An antibody Fv against N-acetylmuramoyl-L-alanine amidase

A phenylalanine on a helix of the target, N-acetylmuramoyl-L-alanine amidase, marked the site studied here. It belonged to a hydrophobic patch bordered by charged side chains and loops. The structures were computed, and every change in binding reflects a model's prediction rather than a measurement.

Target sequence: MKRNIKYIVIHCTATPSNTTIASIKNYWKVQRGWGDTAGYHYIIEADGEVTQLVDEAKNSNGVYMHNSECVNIAYIGGIDKDGKPKDTRTKAQEHAMFDLIVELTERYKGAKPVGHRDFPDVHKACPSFDVKTWLANYTPDIKPI

Starting design: VH: QVQLVQSGAEVKKPGSSVKVSCKASGGSFRFNPYSWVRQAPGQGLEWMGWIILIFGMINYAQKFQGRVIITADESSNTAYMELNSLKSEDTAVYYCAKDDSKYLSRGSFQMNKWFDIWGQGTMVTVSS VL: DIVLTQTPLSLPVSLGDQASISCRSSQSVLDSNGDDQLHWYLQKPGQSPKLLIYKASNRYSGVPDRFSGSGSGTDFTLKISRVEAEDLGVYFCSQYAKFPSITFGAGTKLELK

Predicted structure:
Amino acid sequence: MKRNIKYIVIHCTATPSNTTIASIKNYWKVQRGWGDTAGYHYIIEADGEVTQLVDEAKNSNGVYMHNSECVNIAYIGGIDKDGKPKDTRTKAQEHAMFDLIVELTERYKGAKPVGHRDFPDVHKACPSFDVKTWLANYTPDIKPI
Amino acid sequence: QVQLVQSGAEVKKPGSSVKVSCKASGGSFRFNPYSWVRQAPGQGLEWMGWIILIFGMINYAQKFQGRVIITADESSNTAYMELNSLKSEDTAVYYCAKDDSKYLSRGSFQMNKWFDIWGQGTMVTVSS
Amino acid sequence: DIVLTQTPLSLPVSLGDQASISCRSSQSVLDSNGDDQLHWYLQKPGQSPKLLIYKASNRYSGVPDRFSGSGSGTDFTLKISRVEAEDLGVYFCSQYAKFPSITFGAGTKLELK
């Protein structure tokens, strides 16, 4: 039986854009004590490569108290050189993120794409940009018809 | 090809509400953003808002924020616009219009941000 | 909001004339891909608007080649090389360069002398 997904939640890793997936997994294991559990279902590297970390039938640890109803997507980045929130998404990350959101909203009818910070009990800058505004304004590169 | 057929003309009193429907046929309802645009007699075109159903997103022009409600029903392929607290200056033809969006299988999607298909219009007259 | 100013507001012509309609925007309508998000519609009397030109210069499917669009940034022109009776009506430019605003010009009425 599939989970009842209400949200496609967009995160940043809050790391430099060249951070590796391996180092993020190590952070979850060592610093958060999560073992092999991941914070996101999908992670998007600076070159736009999408890696699935968690089967969509299972929870990932993306949104405290909401994980059972979410599919979590993160891009690697989200801070400037001083550690302050910044939309650091590359053009490749924006493209991959948009396509993944479309695919997931097709799979989970009624699920809404939101940012992590859009939850009322979350007081973070993650994902360091406004998801609704971006989705309304995003014009992808020309694609084959 | 998509066709948009709107509900019939309405005569309303000031202070009441109107709900106009826009039924889409042909094509994929879920992947087409729908806008509402009105035209007062002898006047130009005025965008009221849109719905992007695939994302569950609804946006209103600032002028109509608080008075307009845009919705859609996927089971009937119908978009709706409700305008509340009607005034005589709301007398207009109300159009629904479809974004010339492109959906390619496997998640590829593009909103083009121009309107390729328009409904026939619904005249709403507000008179006391 | 981006204001679109059309000139002239009324354009009397004879059949076979060339017609030229201007649309000036208060701000650039270039999007992040370098495309001008400026579009042209024709509304014939008693009809809904119909798309003619998208992204400044591209004719929509089925639009005769006597229609052409040009311009960039803030200054745009629609030309009709030889006006026919079916071309009479009101021409609108529109833009959607910046969320959440879609705006239209006031219209140019193309009418017989």

Numbering is sequential along each chain, not an antibody scheme. Binder residues are marked heavy or light, and all others are the target's.

At the start, heavy F55 lay against F98, I101, V102, P113 and L135, while heavy F109 also met F98 and V102. Heavy W50, heavy M57 and light F99 gathered around A136.

Due to a swap of G to A at heavy position 107, the predicted interaction was severely undermined. This CDR-H3 glycine had only grazed D99 and V102. The variant could not be placed reliably, so its contacts offered no explanation.

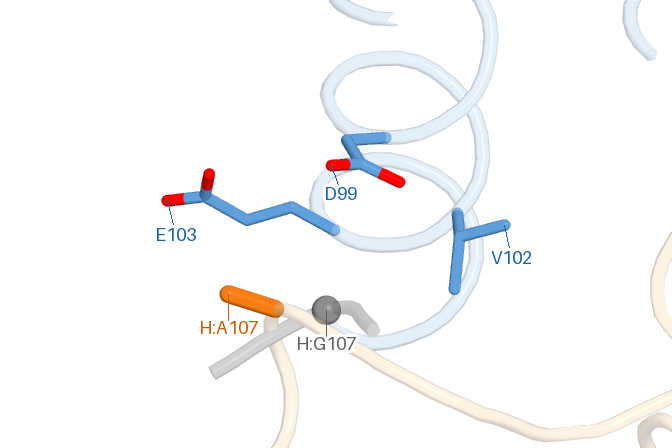
Heavy G to A at 107, overlaid on the earlier pose near D99, V102 and E103, with the old side chain gray, the new orange and target residues blue. In every panel, a dashed line is a polar contact in that particular model; the text goes by what most predictions agree on, which may be fewer bonds.

Relative to the running best, still the starting design, G to S at heavy position 107 seemed to strongly disfavor complex formation in the model. Again no dependable pose emerged. In this background, the loop may have needed glycine's small size or backbone freedom.

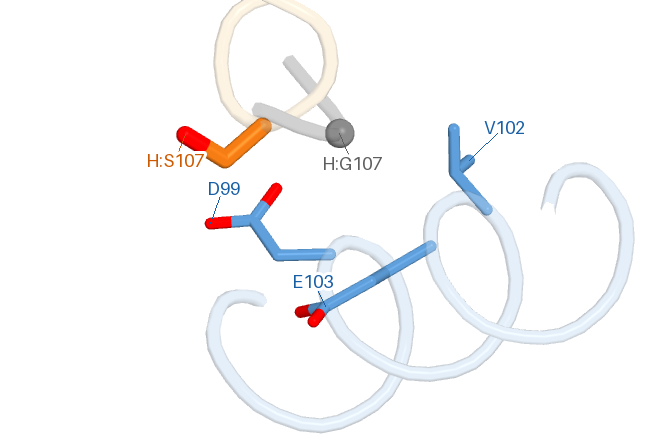
Heavy G to S at 107, with D99, V102 and E103.

The predicted binding verdict on three heavy swaps, G to V at position 56, L to I at 104 and S to A at 105, was an improvement. In CDR-H2, the glycine had only brushed K112, whereas valine rested against both G110 and K112. Neither of the other new residues held a lasting contact. Added nonpolar packing is a plausible cause, though no swap was tested alone. All three were carried forward.

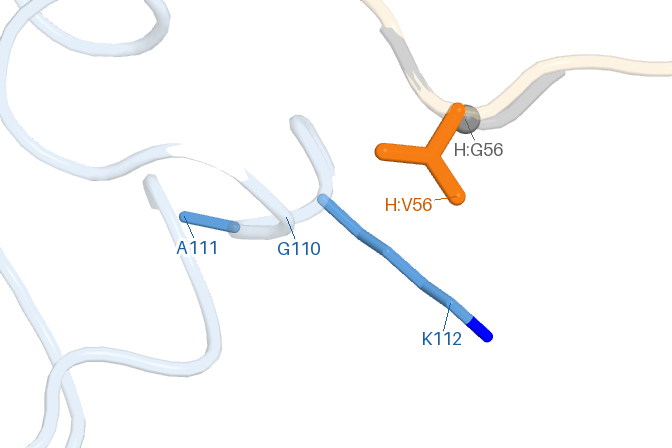
Heavy G to V at 56, with G110, A111 and K112.

After F to H at heavy position 31, the predicted affinity was higher. Phenylalanine in CDR-H1 had simply leaned on E106. Histidine kept that packing and added a hydrogen bond, so a polar ring probably suited the carboxylate better. This variant became the running best.

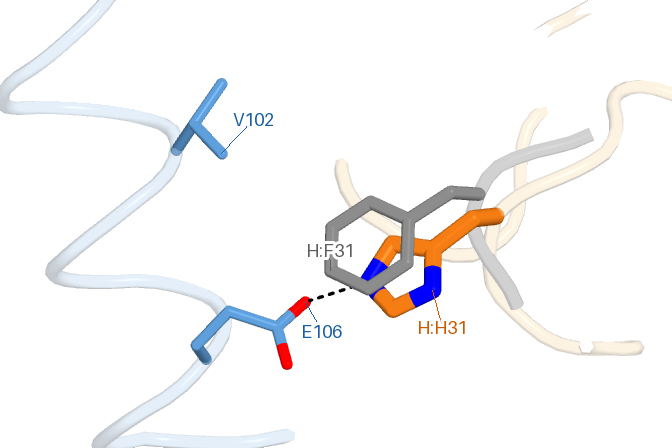
Heavy F to H at 31, with V102 and E106.

With I to A at heavy position 54, S to T at heavy 108 and S to W at light 32, the computed affinity fell. Heavy A54 made a backbone hydrogen bond to T105, heavy T108 reached I145, and heavy E74 formed a salt bridge with K109, but light W32 only skimmed N137. Meanwhile, heavy W50 lost its packing on A136 and heavy Y103 its packing on E106. Those losses may have outweighed the gains, and the swaps were dropped.

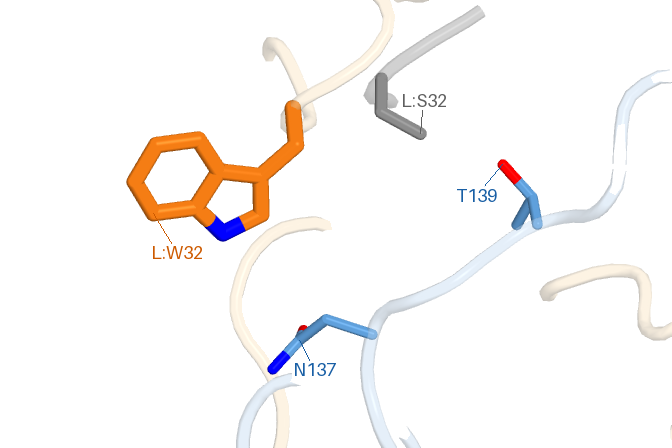
Light S to W at 32, with N137 and T139.

With G to S at heavy position 107 in place, now on the updated design, predicted binding stayed level. Glycine had grazed D99, and serine made no persistent contact. The swap was not kept, but its earlier cost evidently depended on the background, for reasons the contacts did not reveal.

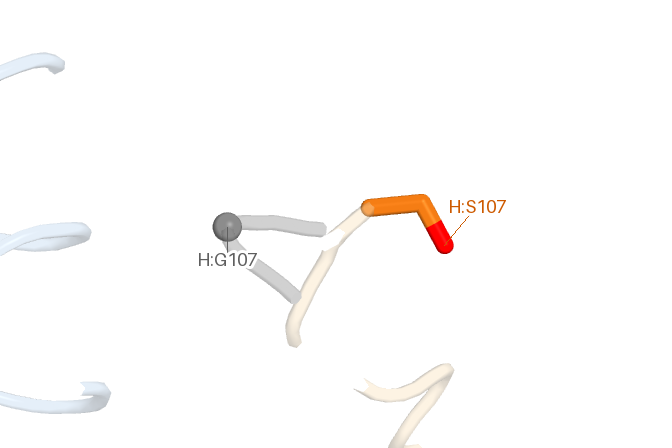
Heavy G to S at 107, with the old binder overlaid on the new pose and no target residue near enough to draw.

Under a swap of S to N at heavy position 108, the modelled interaction was essentially undisturbed. Serine had brushed I142, and asparagine brushed I142 and I145, a weak match of amide to hydrocarbon. Heavy M111 picked up P140, but the running best stood.

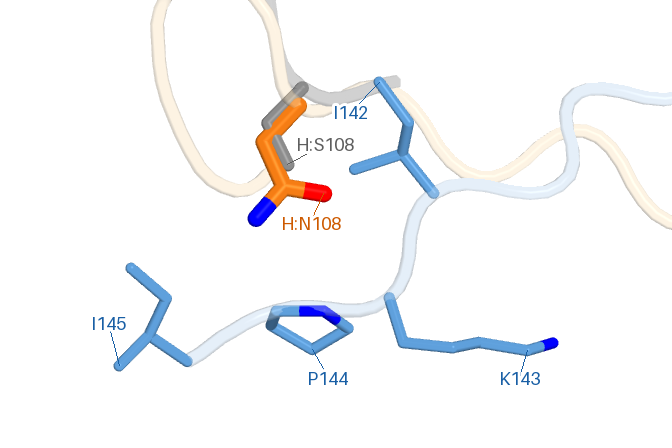
Heavy S to N at 108, with I142, K143, P144 and I145.

Relative to the running best, K to R at heavy position 113 with N to Y at light 33 seemed to favor complex formation in the model. Arginine kept lysine's hydrogen bond to the A136 backbone and shifted its packing from N137 to T139. In CDR-L1, asparagine had bonded to the T139 backbone and touched D141. Tyrosine instead hydrogen-bonded to E94 and lay against Y138 and P140, using both hydroxyl and ring.

Elsewhere, heavy Q110 gained bonds to the backbone of P140 and I142, heavy M111 met A136, and light F99 lost its backbone bond to N137. Both swaps were carried forward, with the credit undivided.

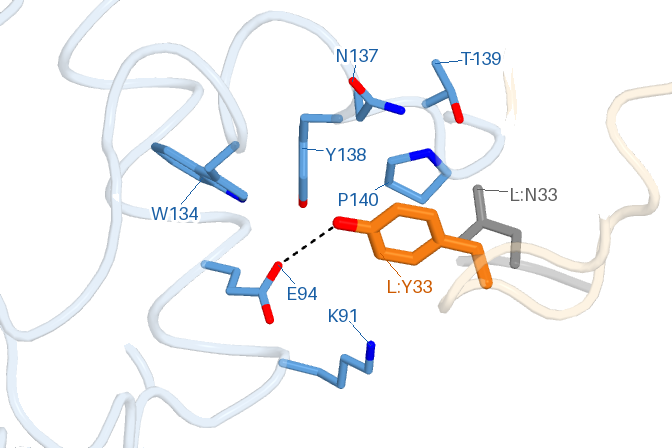
Light N to Y at 33, with K91, E94, W134 and N137 through P140.

For Y to L at light position 33 with F to P at light 99, the predicted verdict was much worse binding. Leucine, lacking a hydroxyl and a flat ring, gave up E94, Y138 and P140 and settled on T139. In CDR-L3, phenylalanine had covered K132, T133 and A136, while proline met A136 and N137. Hydrogen bonds from heavy Q110 to I142 and light D31 to T139 also vanished, suggesting a wider disturbance. Neither swap was kept.

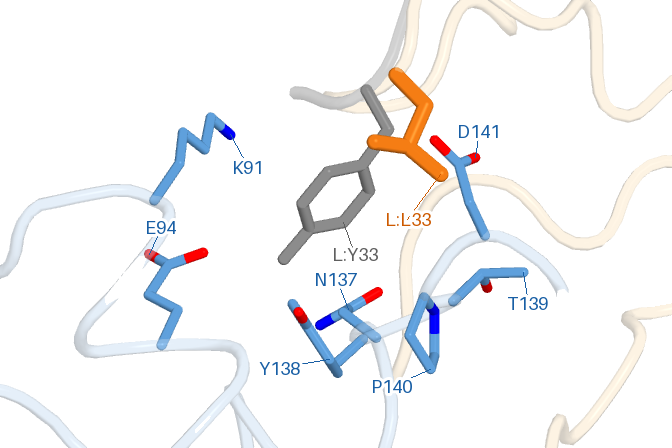
Light Y to L at 33, with K91, E94 and N137 through D141.

After F to E at heavy position 55, S to R at light 32 and F to Y at light 99, the predicted affinity was far lower. No trustworthy pose remained, and the variant was discarded. Heavy F55 had occupied the hydrophobic patch, where burying a carboxylate should be costly. That makes glutamate the likeliest cause, although the light swaps may have contributed.

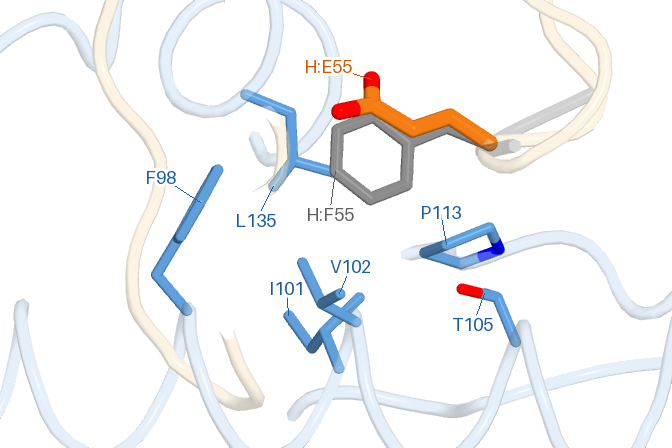
Heavy F to E at 55, overlaid on the earlier pose, with F98, I101, V102, T105, P113 and L135.

With F to G at light position 99, the computed affinity stayed about where it was. The ring's packing on K132, T133 and A136 disappeared, as did that of heavy H31 on E106, while glycine made a backbone hydrogen bond to N137. The ring thus appeared dispensable, though the running best retained it.

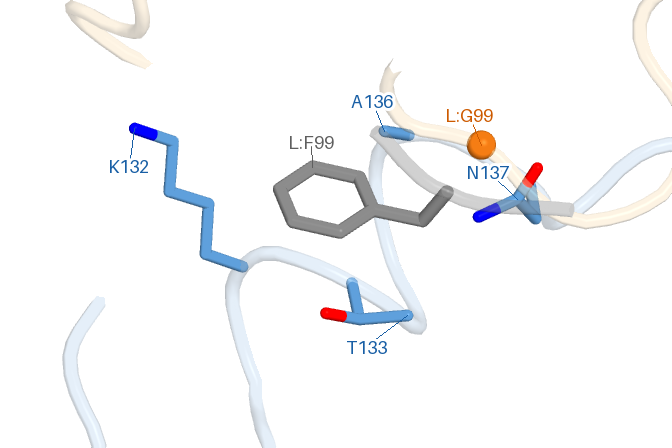
Light F to G at 99, with K132, T133, A136 and N137.

With Y to N at light position 33 and F to R at light 99 in place, predicted binding fell. Asparagine returned to the T139 backbone, abandoning E94, Y138 and P140. Arginine touched A136 and made a backbone bond to N137. Since light 99 had tolerated glycine, the missing tyrosine was the stronger suspect, but arginine could have carried its own cost. Both swaps were dropped.

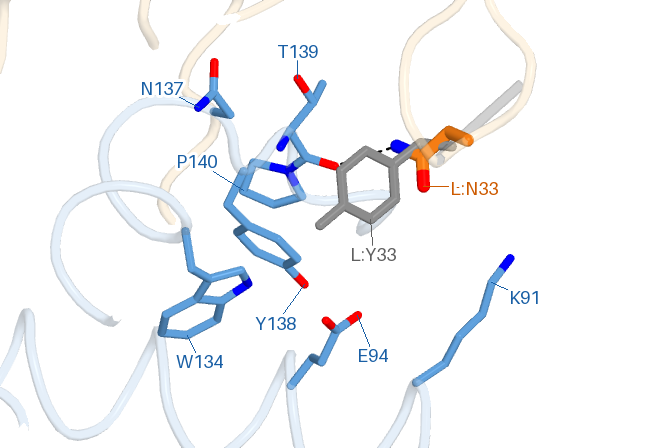
Light Y to N at 33, with K91, E94, W134 and N137 through P140.

Under R to W at heavy position 113 and Y to Q at light 96, the modelled interaction was largely undisturbed. Tryptophan preserved the hydrogen bond to the A136 backbone but not the packing on T139. Light Y96 had only skimmed A136 and N137, so glutamine's lack of contact probably cost little. The running best was unchanged.

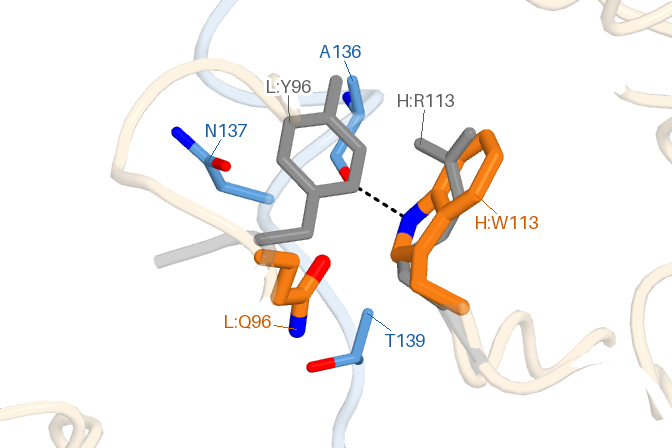
Heavy R to W at 113 and light Y to Q at 96, with A136, N137 and T139.

Relative to the running best, D to S at light position 35 seemed to leave modelled complex formation unaffected. Aspartate had sat near the similarly charged D141, and serine made no lasting contact. Any repulsion was perhaps mild, and the swap was not adopted.

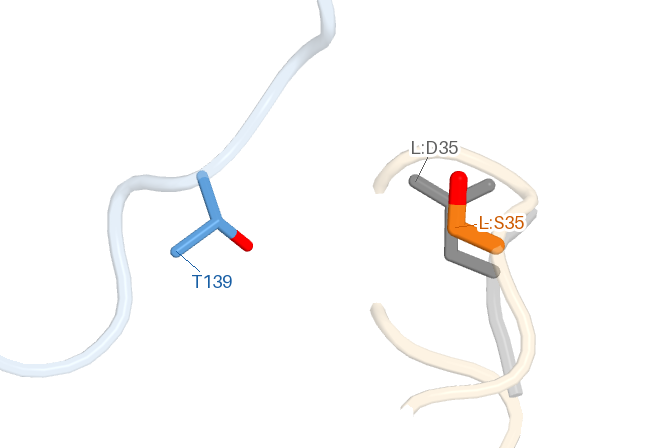
Light D to S at 35, with T139.

For R to W at heavy position 113 alone, the predicted verdict was steady binding. Tryptophan again bonded to the A136 backbone, while heavy Q110 traded its bond to P140 for one to D141. Lysine, arginine and tryptophan can all donate a hydrogen bond, which may matter more here than charge. Arginine stayed.

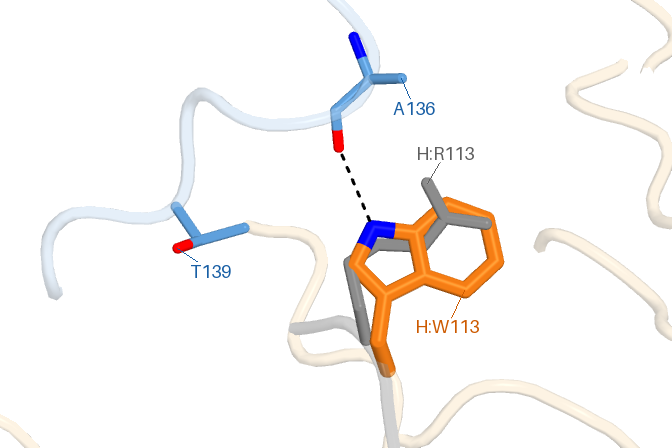
Heavy R to W at 113, with A136 and T139.

After I to L at heavy position 58, the predicted affinity was about the same. Both residues bonded to K132 through their own backbone, which likely explains the indifference to side-chain branching. Isoleucine was retained.

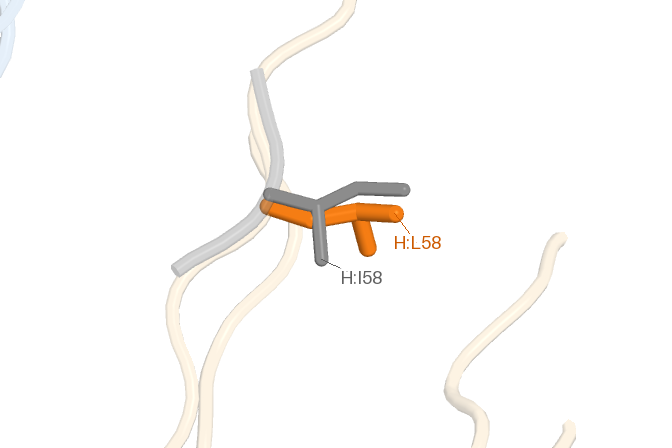
Heavy I to L at 58, with no target residue near enough to draw.

With I to T at heavy position 54 and F to Y at heavy 109, the computed affinity held roughly where it was. Isoleucine had grazed T105, E106 and A111, and threonine grazed only T105. Tyrosine covered F98 and V102 as phenylalanine had, so the ring appeared to do the work. Neither swap was kept.

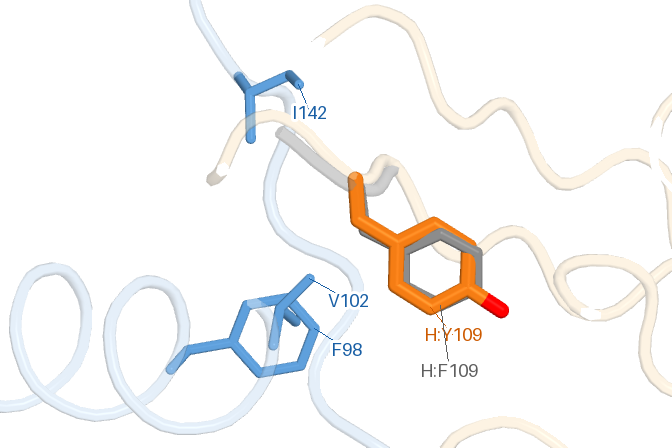
Heavy F to Y at 109, with F98, V102 and I142.

The best design overall carried heavy H31, V56, I104, A105 and R113 together with light Y33. Its interface was modelled with confidence, and it was predicted to bind far better than the start.

Final design: VH: QVQLVQSGAEVKKPGSSVKVSCKASGGSFRHNPYSWVRQAPGQGLEWMGWIILIFVMINYAQKFQGRVIITADESSNTAYMELNSLKSEDTAVYYCAKDDSKYIARGSFQMNRWFDIWGQGTMVTVSS VL: DIVLTQTPLSLPVSLGDQASISCRSSQSVLDSYGDDQLHWYLQKPGQSPKLLIYKASNRYSGVPDRFSGSGSGTDFTLKISRVEAEDLGVYFCSQYAKFPSITFGAGTKLELK

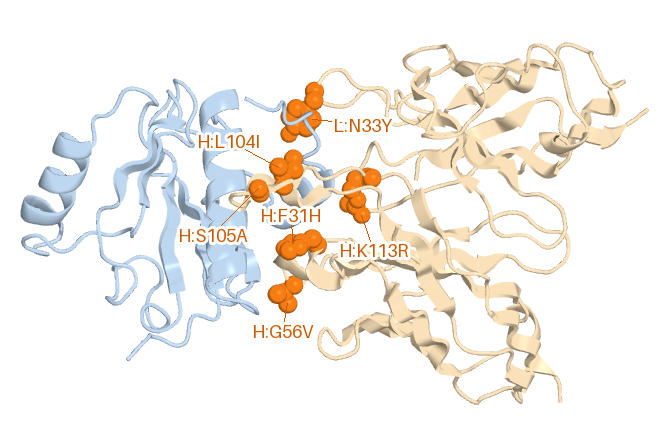
The final complex, with the target pale blue, the binder pale orange and side chains that differ from the start as orange spheres.

For this target, the predictions favor a nonpolar core, with aromatic rings at heavy 55 and 109 over F98 and V102, and heavy W50 and M57 against A136. Around it they favor histidine at heavy 31 for E106 and a hydrogen-bond donor at heavy 113 for the A136 backbone. On the evidence of combined swaps, they also favor valine at heavy 56 beside K112 and tyrosine at light 33 spanning E94, Y138 and P140. They argue against charge at heavy 55 and against replacing light Y33, though neither was tested alone. Glycine remains the safest choice at heavy 107, where tolerance depended on the rest of the design.